The binder was assessed against a largely helical surface of pectinesterase inhibitor 2 from Arabidopsis thaliana, where hydrophobic side chains lie among polar and charged ones. All structures and binding outcomes came from computing and evaluating model interfaces, not from measurement.

Target sequence: QVADIKAICGKAKNQSFCTSYMKSNPKTSGADLQTLANITFGSAQTSASEGFRKIQSLVKTATNPTMKKAYTSCVQHYKSAISSLNDAKQSLASGDGKGLNIKVSAAMEGPSTCEQDMADFKVDPSAVKNSGDFQNICGIVLVISNMM

Starting 67-residue minibinder: SKRKRLRKKFRKALKAGDRERAMELAKELIALVDPKLQAKLEAEEKDTDAPVFFANLVYETLQATRQ

Computed backbone of the complex, before any changes:
């Protein structure tokens, strides 16, 4: 059965992001719910991995001690998020919406805390620009997980 | 402080997969830091499927509880 993308995005916290995301990915057109879950979860994993690599690079190149501390803190937060997403793979594969929901929710904690740490150190958060996108993608996954 | 203790417990409950405990802690955190948001979320809970509400609650808690 074809999933109702408008219904899904209507439940998302950031509805405009959800609509744009779905339109930008041609594989979502005509997809069933499990396929949408697979696509959106994969996007969350990619976003977390990209954020992790960017933060690791920033730690290596930072010359300002305050910036280096902020980036180093974020490495741990992204590592935790990736671990939580890895734990969620079994839930995704088995169609366990409740397990997927809680584990993806746990994954959101890492980049969110990183963003807060950046603000506390007065470091420009544009260095991890996909943190907001990660949270928005996870929000879509969470909506889909509740329908599974 | 009370905020820091609750936040640590909330993170542990999420990692452990304890949804019921995580929801209780998130509500306590929101009540402590943002009573207007608490009232808004209480109203939304009445009109929202429980799993969807939980996801929204986690999101709002992470945004509201700065270090």

Each variant introduced replacements into the running best binder, initially the starting design.

## Variant 1

Valine 52 to serine and leucine 62 to isoleucine altered helix 4. Their original contacts were unknown, because the starting design could not be placed reliably on the target. With both replacements, the binder was predicted to bind worse. Its placement stayed uncertain, leaving the loss unexplained.

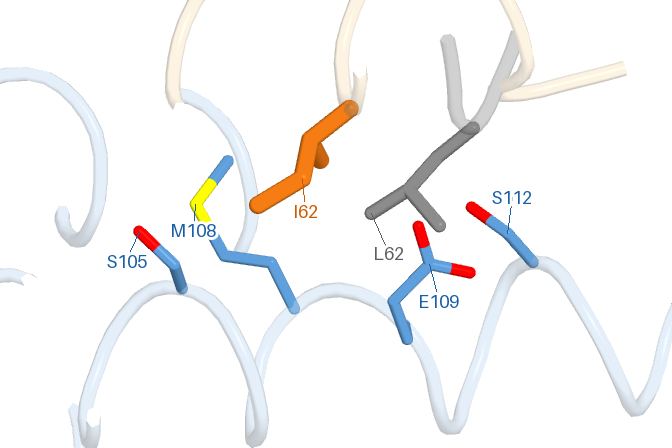
Leucine 62 (gray, old) to isoleucine (orange, new), with target Ser105, Met108, Glu109 and Ser112 (blue). Each close-up shows one of several predicted models, with close polar atoms joined by dashes; the discussion ignores those that don't recur across predictions.

## Variant 2

Leucine 14 to phenylalanine changed a helix 1 residue with no assignable partners. If adopted, it was expected to weaken the hold on the target. No dependable binding geometry emerged to show why.

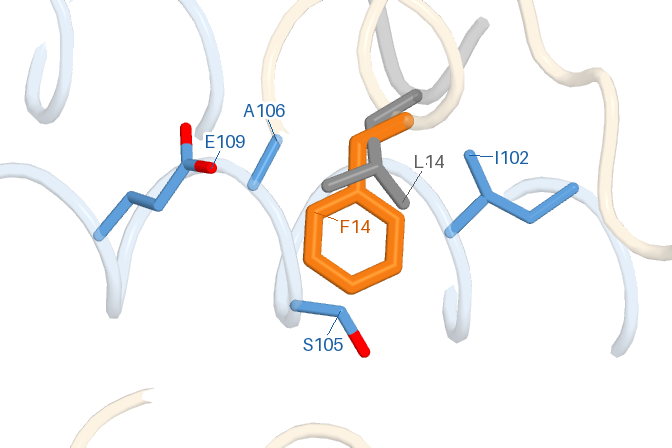
Leucine 14 to phenylalanine, with target Ile102, Ser105, Ala106 and Glu109.

## Variant 3

Arginine 19 to glutamate in helix 2 accompanied valine 58 to isoleucine and tyrosine 59 to lysine in helix 4, all without established contacts. In a word, the prediction was worse. The interface remained undefined, and no replacement could be singled out.

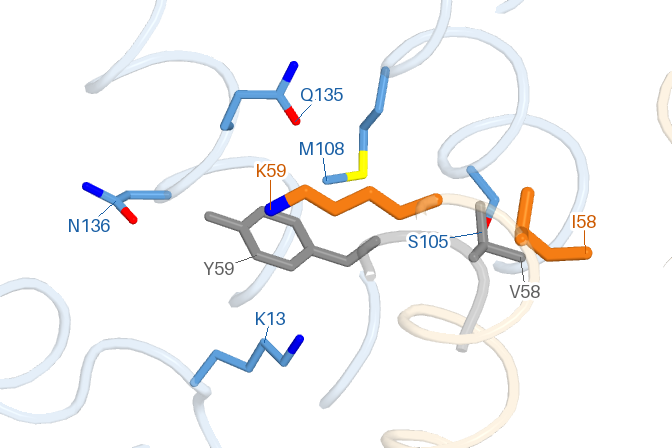
Tyrosine 59 to lysine and valine 58 to isoleucine, with target Lys13, Ser105 and Met108.

## Variant 4

Proline 51 to tyrosine changed a helix 4 residue whose partners were likewise unknown. The modelled binder then engaged the target less readily. Its position was too uncertain to suggest a cause.

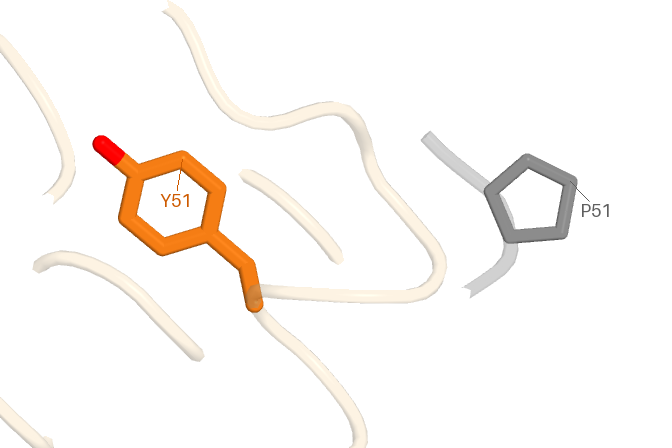
Proline 51 to tyrosine, with the old binder overlaid on the new pose and no target residue near enough to draw.

## Variant 5

Arginine 19 to serine, tyrosine 59 to methionine and glutamate 60 to tyrosine altered sites in helices 2 and 4 with undetermined contacts. This variant was computed to perform worse than the running best. It removed two charges, but offered no trustworthy interface in which to judge their role.

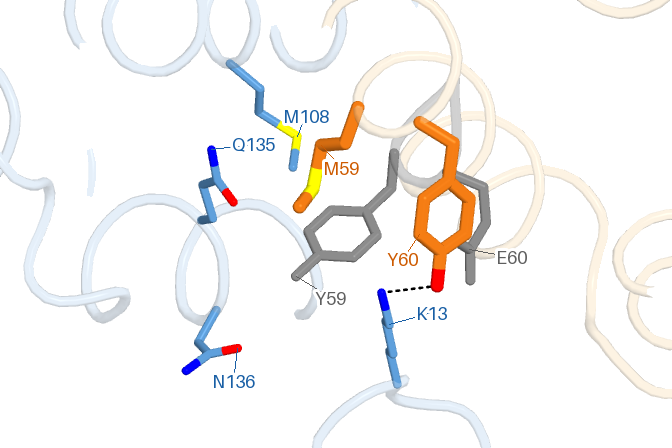
Tyrosine 59 to methionine and glutamate 60 to tyrosine, with target Lys13, Met108, Gln135 and Asn136.

## Variant 6

Valine 58 to histidine put a larger, more polar residue at a helix 4 site without known partners. For predicted binding, it was slightly detrimental. No reliable contacts explained this, and the starting design remained the running best.

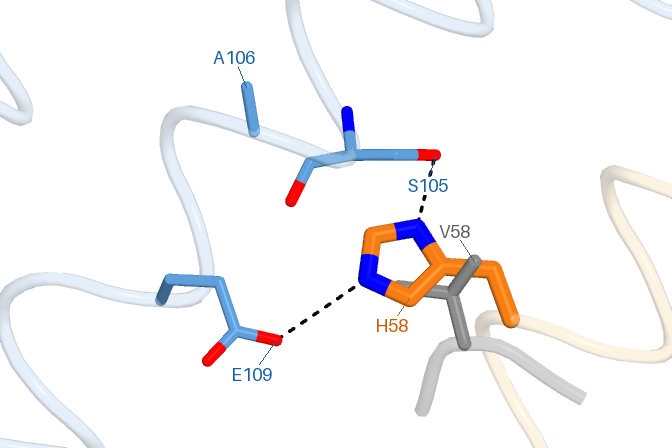
Valine 58 to histidine, with target Ser105, Ala106 and Glu109.

## Variant 7

Threonine 65 to methionine changed another helix 4 site without known partners. With methionine in place, the binder was predicted to bind better, and the replacement was carried forward. The complex now had a credible geometry, although binder Met65 only grazed target Gln116. So slight a contact hardly explained the gain; methionine, which suits helices better than threonine, may have steadied helix 4.

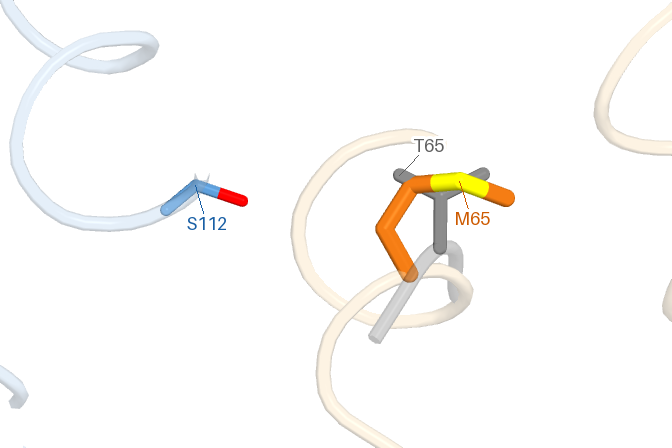
Threonine 65 to methionine, with target Ser112 and the old binder overlaid on the new pose.

## Variant 8

Arginine 11 to lysine in helix 1 was paired with arginine 19 to glutamate in helix 2. Arg11 had rested against target Glu109, while Arg19 had hydrogen-bonded to target Asn101 and touched Ile102. Adopting the pair was expected to weaken binding greatly. The binder lost its defined placement, possibly because lysine is shorter than arginine and glutamate cannot donate the same hydrogen bonds.

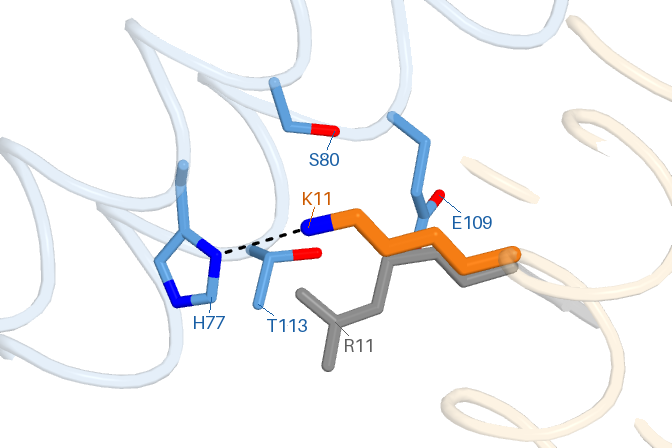
Arginine 11 to lysine, with target His77, Ser80, Glu109 and Thr113.

## Variant 9

Arginine 7 to serine in helix 1 joined valine 58 to arginine and tyrosine 59 to aspartate. Arg7 had formed a salt bridge with target Glu109 and hydrogen bonds with Ser112, and Val58 had touched target Ser105. Tyr59 had lain against target Lys13, Met108, Gln135 and Gly139 and hydrogen-bonded to Asn136. In short, the prediction was far worse. No reliable interface survived. Lost charge pairing, lost aromatic packing or crowding at binder position 58 could each have contributed.

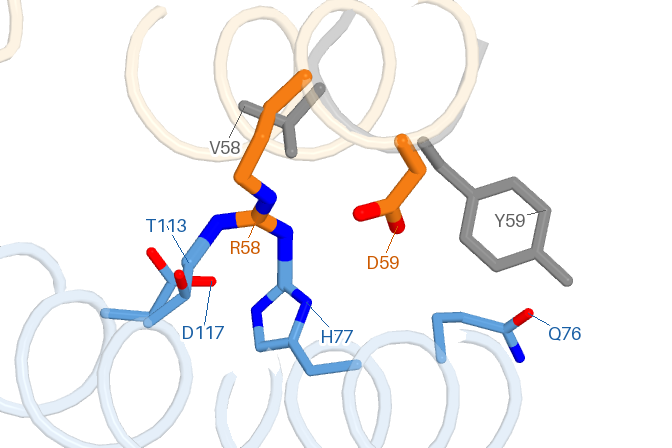
Tyrosine 59 to aspartate and valine 58 to arginine, with target Gln76, His77, Thr113 and Asp117 and the old binder overlaid on the new pose.

## Variant 10

Tyrosine 59 to glutamine and leucine 62 to lysine replaced two helix 4 residues that shared target Met108 as a partner; Leu62 had also touched target Glu109. The modelled binder then engaged the target far less readily. Its placement became uncertain, plausibly because polar side chains covered the target's methionine poorly.

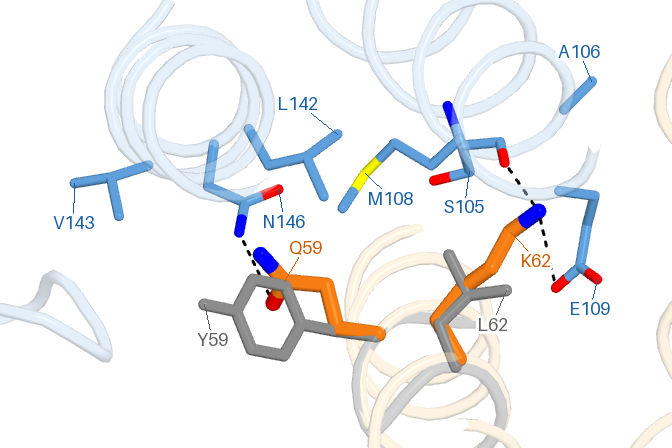
Tyrosine 59 to glutamine and leucine 62 to lysine, with target Met108, Glu109 and Leu142 and the old binder overlaid on the new pose.

## Variant 11

Valine 58 to arginine came with arginine 66 to aspartate, also in helix 4. Val58 had sat against target Ser105, and Arg66 had formed a salt bridge with target Glu115. This variant was computed to perform far worse than the running best. No contacts could be trusted. Arginine may have been too bulky, or aspartate may have repelled target Glu115.

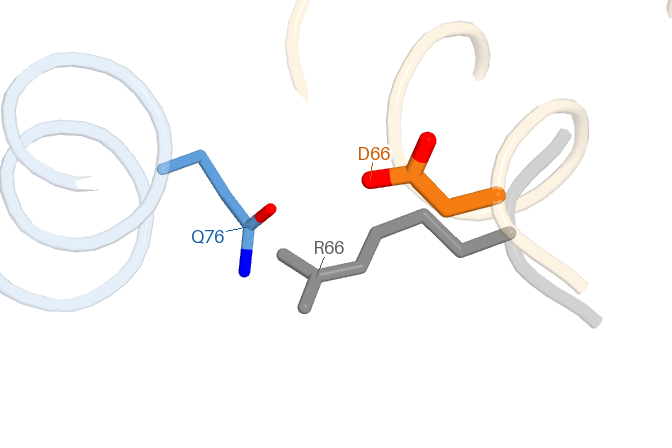
Arginine 66 to aspartate, with target Gln76 and the old binder overlaid on the new pose.

## Variant 12

Arginine 3 to threonine in helix 1 accompanied glycine 17 to valine in a loop. Arg3 had hydrogen-bonded to target Gln116, and Gly17 had brushed target Ile102. For predicted binding, the pair was detrimental. Val17 packed against Ile102, but Thr3 found no steady partner. Helix 1 contacts also shifted: Arg11 replaced Lys15 in bonding to target Ser80, and Arg7 lost a hydrogen bond to target Ser112. The added packing perhaps failed to offset lost bonds or loop strain.

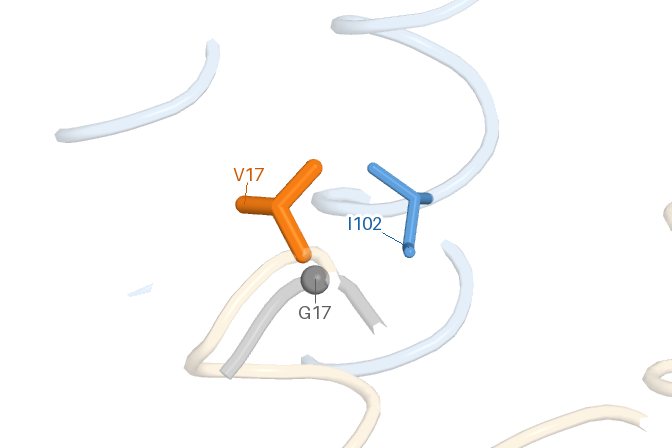
Glycine 17 to valine, with target Ile102.

## Variant 13

Alanine 55 to serine and arginine 66 to lysine altered helix 4. Ala55 had touched target Leu142, and Arg66 had paired with target Glu115. With both replacements, the binder was predicted to bind better, and both were carried forward. Those contacts persisted, while Ser55 added hydrogen bonds to target Asn101 and Asn146, and Lys66 one to target Gln135. Binder Phe54 lost contact with target Asn101. Gaining hydrogen bonds with little change in size and none in charge probably helped, although neither replacement was tested alone.

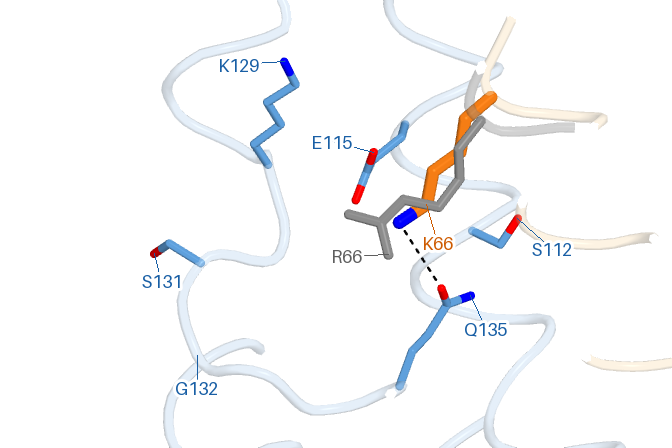
Arginine 66 to lysine, with target Ser112, Glu115 and Gln135.

## Variant 14

Arginine 7 to asparagine was paired with glutamate 44 to glutamine. Arg7 had engaged target Glu109, Ser112 and Gln116, whereas Glu44, in helix 3, had no steady partner on the target. Adopting the pair was expected to loosen binding. Asn7 made only a hydrogen bond to target Gln116. Binder Lys15 gained a salt bridge to target Glu109, but binder Lys4 lost one to target Asp120. Short, neutral asparagine probably suited this acidic stretch less well.

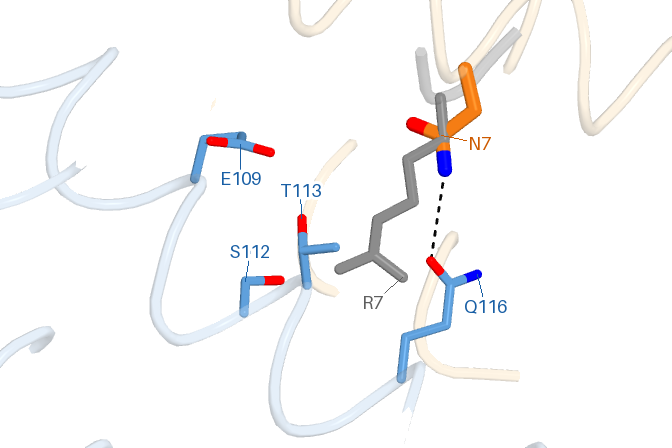
Arginine 7 to asparagine, with target Glu109, Ser112, Thr113 and Gln116.

## Variant 15

Glutamate 20 to aspartate in helix 2 joined proline 51 to glutamine and tyrosine 59 to tryptophan in helix 4. In the running best, Glu20 had no steady target contact, Pro51 skimmed target Asn146, and Tyr59 leaned on target Lys13. In short, the prediction was far better, and all three were kept.

Gln51 lay against target Lys98 and Asn101 and hydrogen-bonded to Asn146 and the Ser145 backbone. Trp59 spanned target Lys13, Met108, Gln135, Asn136 and Gly139. Asp20 found no steady partner, and binder Leu14 lost contact with target Ser105. The amide's hydrogen bonds and the broader ring were the likely contributors, but their effects were not separated.

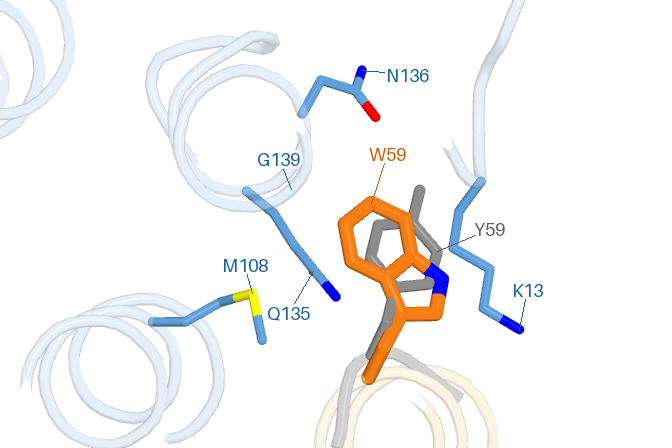
Tyrosine 59 to tryptophan, with target Lys13, Met108, Gln135, Asn136 and Gly139.

## Final design and target preferences

Variant 15 was the overall best, predicted to bind far better than the start. It carried the new residues Asp20, Gln51, Ser55, Trp59, Met65 and Lys66.

Final sequence: SKRKRLRKKFRKALKAGDRDRAMELAKELIALVDPKLQAKLEAEEKDTDAQVFFSNLVWETLQAMKQ

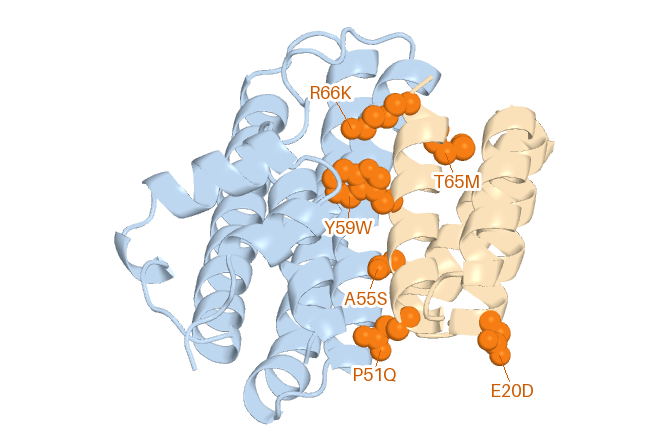
The final complex, with the target pale blue, the binder pale orange and side chains differing from the start as orange spheres.

The predictions favored a binder whose helix 4 combined hydrogen bonding with packing. Polar Gln51 and Ser55 met target Asn101 and Asn146, and compact Val58 sat against target Ser105. A large aromatic at 59 and leucine at 62 covered target Met108. Methionine at 65 was the only gain isolated by a single replacement.

Alongside this helix, the predictions favored long, basic side chains: Arg7 and Arg11 faced the target's acidic stretch (Glu109, Asp117 and Asp120), and Arg19 hydrogen-bonded to target Asn101 and the Lys98 backbone. They disfavored variants that shortened these arginines, put bulky polar residues at 58, removed the ring at 59, or introduced lysine at 62 or aspartate at 66, although most of that evidence came from combined replacements.